The target is a DUF1488 domain-containing protein from Burkholderiaceae, and the sequence used may represent a single domain of it.

Target sequence: MRENIQKLYQARIHTFTPECVELQDGTFHFHLRHAVEGTLPSADKLYDIGIFSTSQEGHEAALAYGDKYIAEHKFGI

The binder is a 117-residue nanobody, numbered sequentially along its chain rather than by an antibody convention.

Starting sequence: DVQLVESGGGVVQPGGSLRLSCVASGYTSSILLMGWYRQAPGKEREKVAHITAFGRIVYADSAKGRFTISRDESKNTVYLQMNSLRPEDTAAYYCRALSDIGMRFYWGQGTLVTVSS

Structure prediction before any mutation:
Amino acid sequence: MRENIQKLYQARIHTFTPECVELQDGTFHFHLRHAVEGTLPSADKLYDIGIFSTSQEGHEAALAYGDKYIAEHKFGI
Amino acid sequence: DVQLVESGGGVVQPGGSLRLSCVASGYTSSILLMGWYRQAPGKEREKVAHITAFGRIVYADSAKGRFTISRDESKNTVYLQMNSLRPEDTAAYYCRALSDIGMRFYWGQGTLVTVSS
Repeated sequence: MRENIQKLYQARIHTFTPECVELQDGTFHFHLRHAVEGTLPSADKLYDIGIFSTSQEGHEAALAYGDKYIAEHKFGI
Repeated sequence: DVQLVESGGGVVQPGGSLRLSCVASGYTSSILLMGWYRQAPGKEREKVAHITAFGRIVYADSAKGRFTISRDESKNTVYLQMNSLRPEDTAAYYCRALSDIGMRFYWGQGTLVTVSS
């Protein structure tokens, strides 16, 4: 399972990482974290992905979101 | 809003082949991934395969080597080519799409595949 997306843009590595929290009902709330090489973690952006029944499903959804929005230039890269 | 319509199910002998189709309509540009699930009688629905908007493909272990997921140029139609079919592949096969509008799943009505000698 692919761990994250990395893209070189303007000489910096941009990393998009799925992250989740397990909720009380056993479902998983996923975000996609966008970090830029050489910036502080406090500058990371979090994109809300949603709630999924398994961690595998949410992870793949977050990666699919990242791939699509990178290709459509919606992250500015 | 996305609508999904499956077709291509039927009855085949073991070792046979079938090709399933799923046609998406509505806000298809919102689709992040499309895939196939199946549910045999008395069993839980399980993933078979999916393909993302950028062509990343994932197969369940039971499908590897025998099933191929693909899509047409429009990216609105997804296919499941099923070869070397076995009795345990008998199930209702459902198309599913994930939309990035609300991060919602949409399901088709299903198409029945029966593999029997």

The target site combines a helical face (E57, E60, A61, A64, Y65, D67, K68 and A71), strand residues D48 to F52, and the loop residue R2. All structures and effects on binding described here are computed rather than measured, and may be mistaken. Each variant is made from, and compared with, the reference: the best design so far, initially the starting nanobody.

The first variant combines S to D at position 30, in CDR1, with D to Y at position 100, in CDR3, and the modelled interface is essentially unchanged. Binder S30 only grazes target K68, and the aspartate finds no lasting partner. Binder D100 forms a salt bridge with target K68 and a hydrogen bond to Y69, whereas the tyrosine rests against Y65 and K68. The new packing may offset the lost polar contacts. Neither substitution is kept.

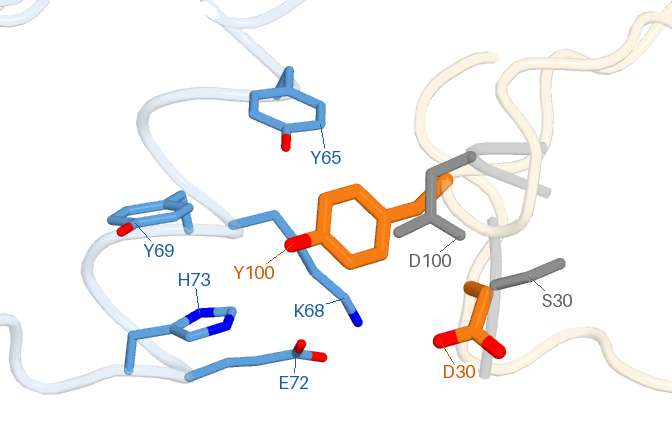
D to Y at 100 and S to D at 30 near target Y65, K68 and Y69, with old side chains gray, new ones orange and target residues blue. Here and below, any dashes link polar atoms that lie close in one sampled model; a bond that most other predictions lack is treated as absent in the text.

Substituting R to H at position 56, in CDR2, and L to Y at position 98, in CDR3, is predicted to stabilize the complex greatly. Binder L98 reaches only target A61; the tyrosine keeps that contact, adds F52 and hydrogen-bonds to the backbone of I49, linking helix and strand. Binder M103 extends its contact from target I49 to D48 and G50. The histidine largely withdraws from target R2, where arginine placed like charges together. The tyrosine is the likelier source of the gain, although the substitutions are not separated here. This variant becomes the reference.

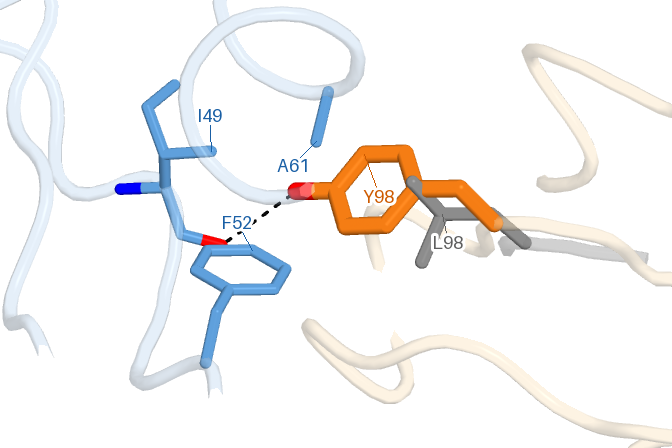
L to Y at 98, with target I49, F52 and A61.

With L to F at position 33, in CDR1, and Y to K at position 98, the modelled interface deteriorates severely. No reliable binding geometry emerges, so explanations rest on the reference contacts. Phenylalanine may crowd target E60 and A64, where the leucine sits, and lysine brings a charge to the nonpolar surface of target F52 and A61.

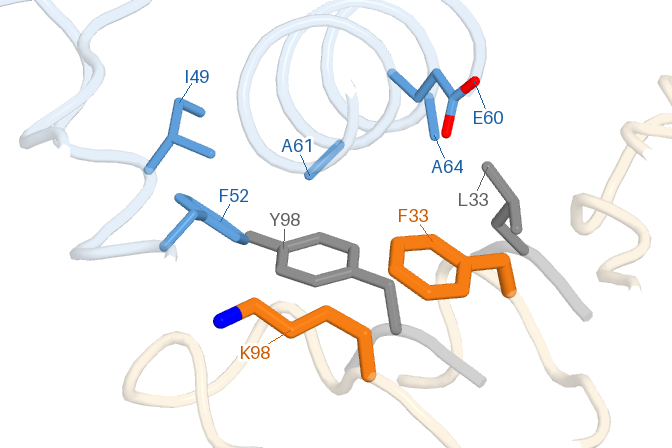
Y to K at 98 and L to F at 33, with target I49, F52, E60, A61 and A64.

The pairing of L to Y at position 32, in CDR1, with M to Y at position 103, in CDR3, is predicted to destabilize the complex strongly, and the nanobody's placement becomes uncertain. In the reference, L32 nestles among target A64, Y65 and K68, while M103 lies along D48, I49 and G50. Rigid rings may fit these surfaces less well than aliphatic chains.

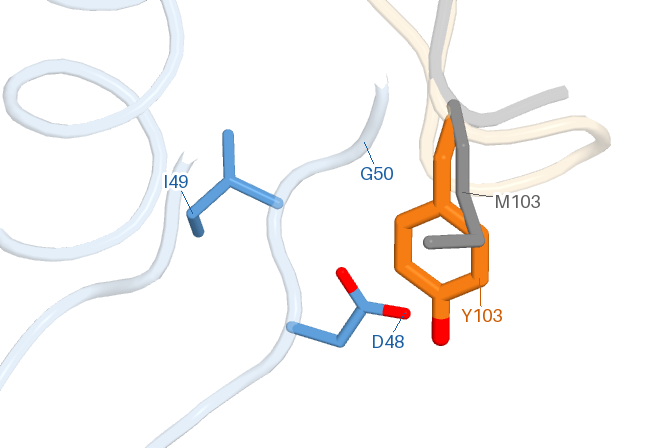
M to Y at 103, with target D48, I49 and G50.

When L to F at position 33 accompanies Y to F at position 98, the modelled interface deteriorates sharply and no dependable arrangement is found. Position 98 keeps its ring but loses the hydroxyl available to the backbone of target I49. That loss, added bulk beside target A64, or both could be responsible.

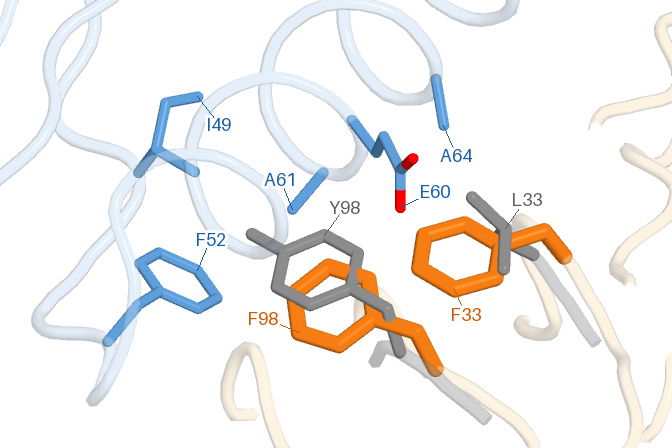
Y to F at 98 and L to F at 33, with target I49, F52, E60, A61 and A64.

A large destabilization is predicted for L to S at position 32 together with Y to T at position 98. The model cannot place this variant with confidence. Both substitutions shorten a side chain, presumably removing nonpolar cover from target A64 and Y65 and from F52 and A61. Threonine has a hydroxyl but lacks tyrosine's reach toward the strand.

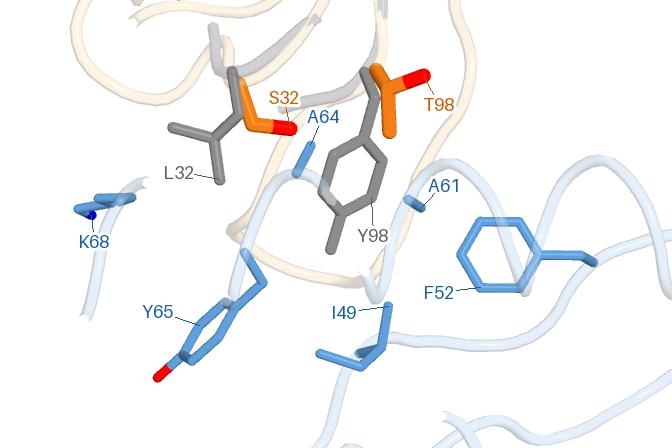
L to S at 32 and Y to T at 98 overlaid on the reference pose, with target I49, F52, A61, A64, Y65 and K68.

The variant with L to K at position 32 and F to L at position 105, in CDR3, has a greatly deteriorated modelled interface, with no well-defined docking. Lysine would put a positive charge beside target K68. Leucine removes the ring that, in the reference, lies against target F52, E57 and A61.

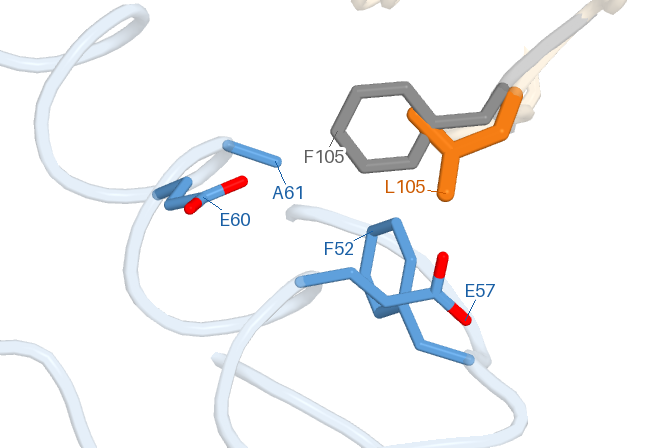
F to L at 105 overlaid on the reference pose, with target F52, E57, E60 and A61.

On its own, L to I at position 33 leaves the predicted stability of the complex about the same. Isoleucine touches target E60 and A64 just as leucine does, consistent with their similar size and nonpolar character. Binder R96 loses its salt bridge to target E60 and binder F105 its contact with A61, at no evident net cost. Leucine is retained.

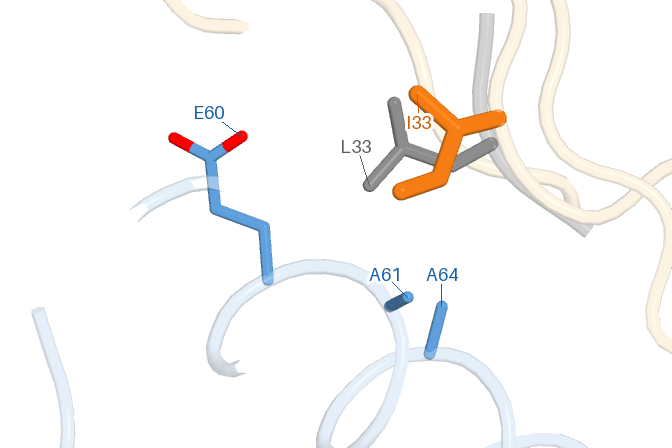
L to I at 33, with target E60, A61 and A64.

The single substitution F to I at position 105 is predicted to destabilize the complex severely, leaving no trustworthy bound structure. Isoleucine is also hydrophobic, so that property alone appears insufficient. A broad, flat ring is probably needed to span target F52, E57 and A61.

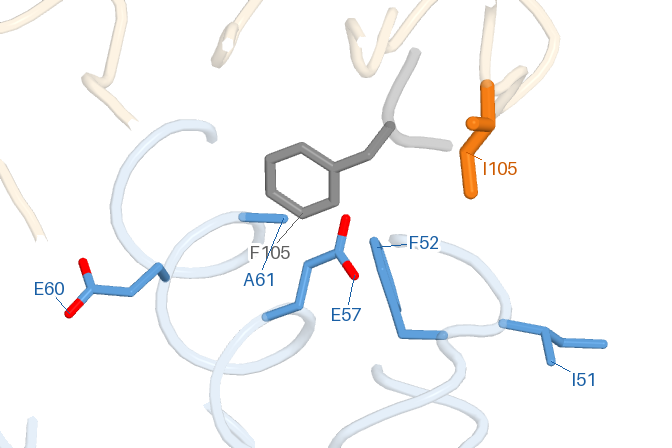
F to I at 105, with target I51, F52, E57, E60 and A61.

Combining L to Q at position 33 with F to G at position 105 makes the modelled interface deteriorate drastically, and the binding mode is unresolved. Glycine removes the whole side chain facing target F52, while glutamine brings a polar amide toward target A64. Given the previous variant, losing the ring could suffice, so the effect of glutamine remains unknown.

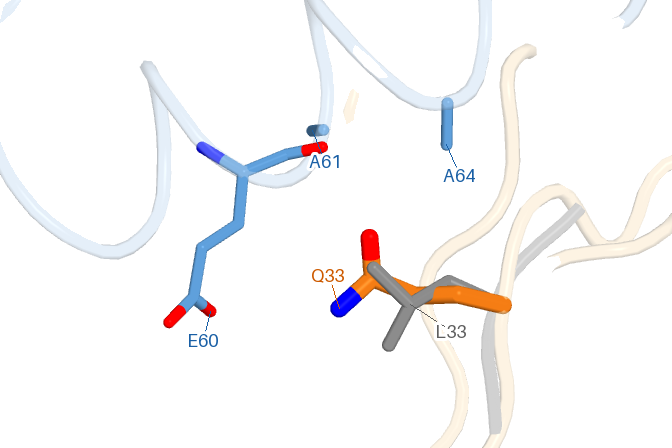
L to Q at 33 overlaid on the reference pose, with target E60, A61 and A64.

For Y to Q at position 98 alone, the prediction is a strong destabilization, without a credible docked position. Glutamine can donate a hydrogen bond, but it is shorter and more flexible than tyrosine and offers no aromatic face to target F52 and A61. Polarity alone does not seem to meet this position's needs.

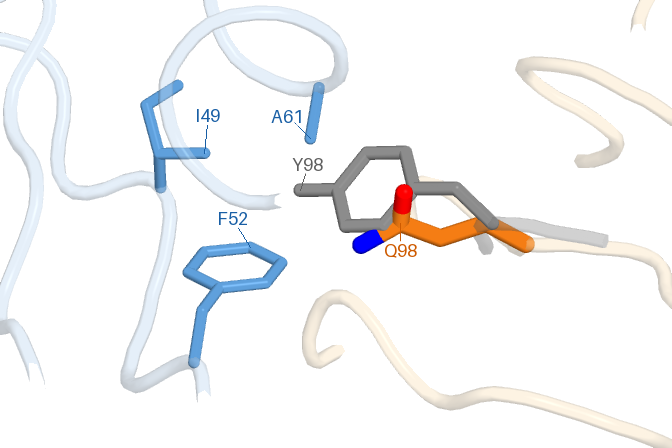
Y to Q at 98, with target I49, F52 and A61.

The modelled interface deteriorates greatly with L to Y at position 32 and F to Y at position 105. Binder Y32 retains leucine's partners, target A64, Y65 and K68. Binder Y105 keeps target F52 and E57 and hydrogen-bonds to the E57 backbone, but leaves A61. Elsewhere, binder D100 loses target Y65 and its salt bridge to K68, while binder S29 and A53 gain contact with K68. The larger side chains may shift the loops, although the contacts do not clearly account for so large a penalty.

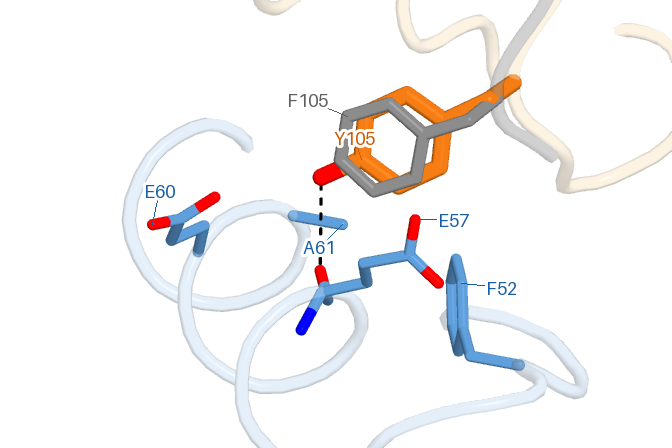
F to Y at 105, with target F52, E57, E60 and A61.

The substitution F to P at position 54, in CDR2, is predicted to stabilize the complex. Phenylalanine contacts target D67, K68 and A71, whereas proline keeps only D67 and A71, and binder H50 separates from target E60. The contacts therefore do not explain the gain. Proline restricts the backbone and may hold the loop in a shape suited to the helix. This variant becomes the reference.

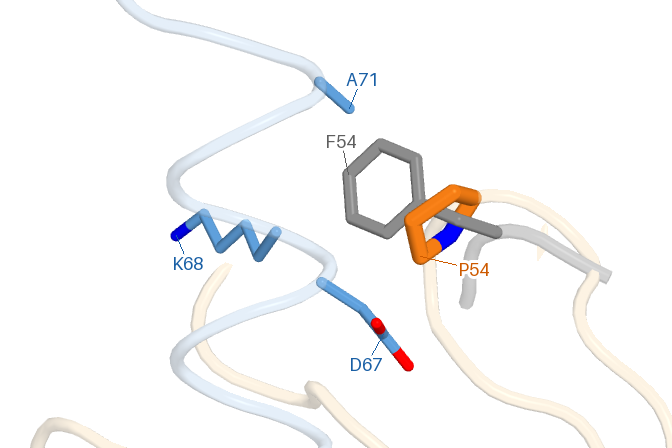
F to P at 54, with target D67, K68 and A71.

Together, S to T at position 29, in CDR1, and Y to T at position 98 are predicted to destabilize the complex greatly, and no convincing orientation is obtained. Binder S29 has only marginal contact with target K68. The more plausible cause is removal of the tyrosine that connects target I49, F52 and A61.

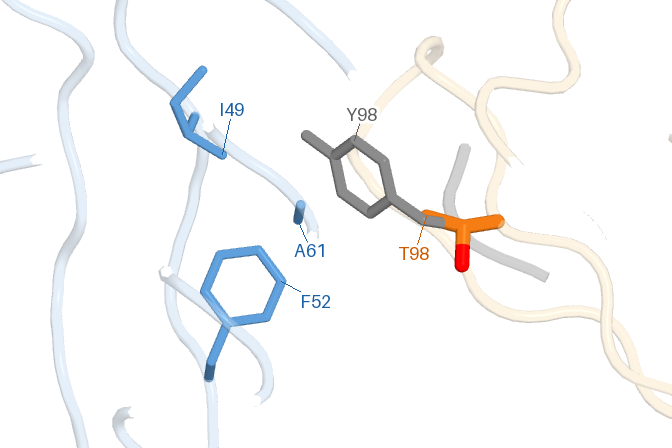
Y to T at 98, with target I49, F52 and A61.

With T to S at position 52 and H to R at position 56, both in CDR2, the modelled interface improves. Binder position 52 merely brushes target D67 before and after. Histidine 56 is at the edge of contact with target R2 and D67, whereas the restored arginine lies against R2 and forms a salt bridge with D67. This bridge, absent from the starting design, may outweigh the repulsion from R2, though a contribution from serine cannot be excluded. Both substitutions enter the reference.

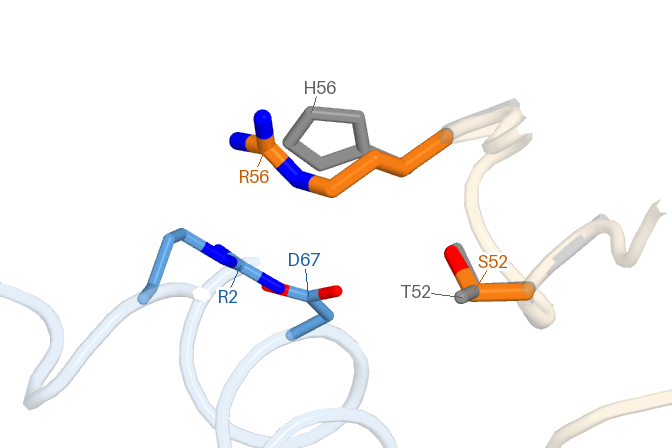
H to R at 56 and T to S at 52, with target R2 and D67.

Introducing A to G at position 53, in CDR2, and Y to L at position 98 is predicted to destabilize the complex substantially. Neither residue at 53 engages the target consistently. Leucine 98 keeps target A61 but loses F52 and the hydrogen bond to I49, and binder M103 moves off target D48 and G50. This reverses the earlier gains along the strand, and a salt bridge regained between binder D100 and target K68 does not compensate.

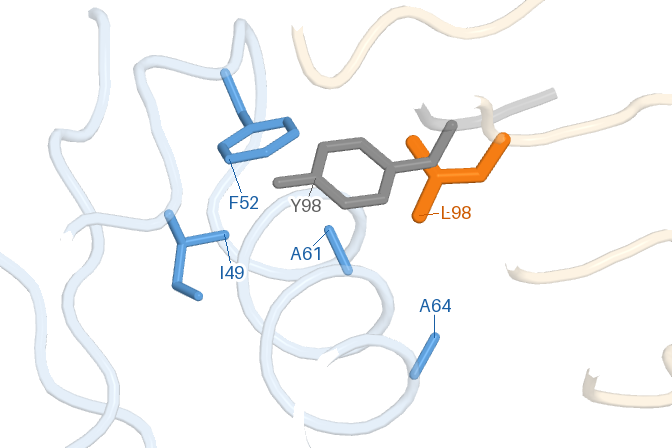
Y to L at 98, with target I49, F52, A61 and A64.

A severe deterioration of the modelled interface follows L to M at position 32 and F to M at position 105. Binder M32 keeps target Y65 and K68 but loses A64, and M105 keeps target F52 and E57 but loses A61. Flexible methionines may fill the space over these small alanines less snugly than the original side chains.

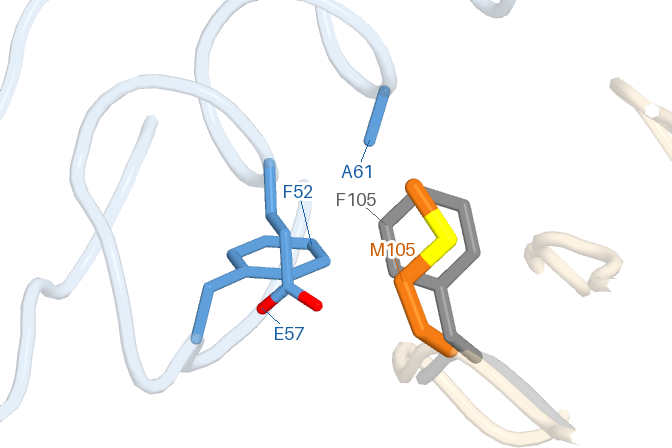
F to M at 105, with target F52, E57 and A61.

The complex is predicted to be strongly destabilized by R to W at position 56 combined with M to F at position 103. Tryptophan touches target D67 but cannot form the salt bridge, and it leaves R2. Phenylalanine keeps target D48 and I49 but loses G50, perhaps because it follows the strand less closely than methionine. Either substitution could carry the penalty.

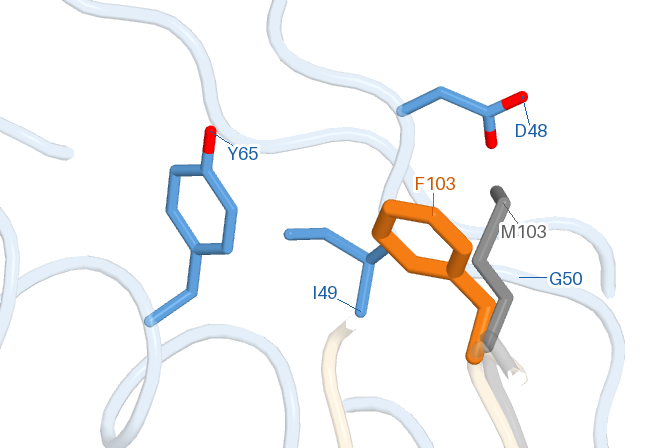
M to F at 103, with target D48, I49, G50 and Y65.

With Y to F at position 98 and D to N at position 100, the modelled interface deteriorates greatly. Binder F98 still meets target F52 and A61 but has no hydrogen bond to I49, and N100 loses aspartate's contact with target Y65. Binder M103 shifts from target D48 and G50 toward Y65, as it leaves the same strand residues with leucine at 98. This suggests that the tyrosine hydroxyl anchors CDR3 to the strand, although asparagine may share in the loss.

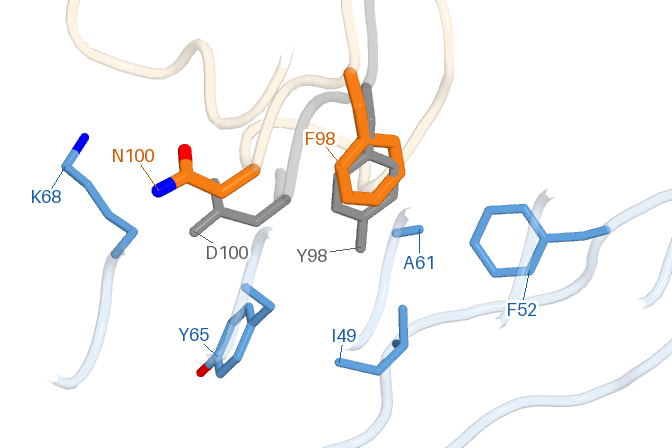
Y to F at 98 and D to N at 100, with target I49, F52, A61, Y65 and K68.

The best design overall carries T to S at position 52, F to P at position 54 and L to Y at position 98, with arginine restored at 56. Its interface is modelled with confidence, and its complex is predicted to be far more stable than the starting one.

Final sequence: DVQLVESGGGVVQPGGSLRLSCVASGYTSSILLMGWYRQAPGKEREKVAHISAPGRIVYADSAKGRFTISRDESKNTVYLQMNSLRPEDTAAYYCRAYSDIGMRFYWGQGTLVTVSS

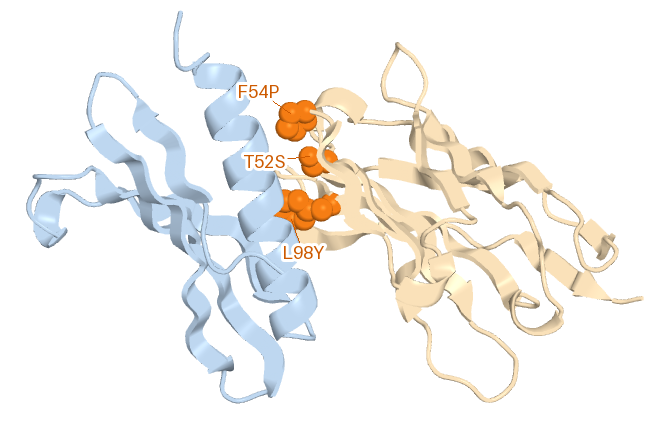
The final complex, with the target pale blue, the binder pale orange and side chains that differ from the start as orange spheres.

For this target, the predictions favor aromatic cover of F52 and A61 combined with a hydrogen bond to the I49 backbone. Binder Y98 supplies both, and F105 adds a ring against target F52, E57 and A61. Around them, the models favor aliphatic side chains: methionine at 103 along the strand, leucine at 32, and leucine or isoleucine at 33 over target A64. At the margin, they favor proline at 54 and positive residues facing the target's acids, with binder R56 meeting D67 and binder R96 and framework K47 meeting E60.

The predictions argue most clearly against replacing Y98 or F105, even conservatively. They also disfavor rings at 32, 33 and 103, small or charged residues at 32, and tryptophan at 56, although these were tested only alongside other substitutions.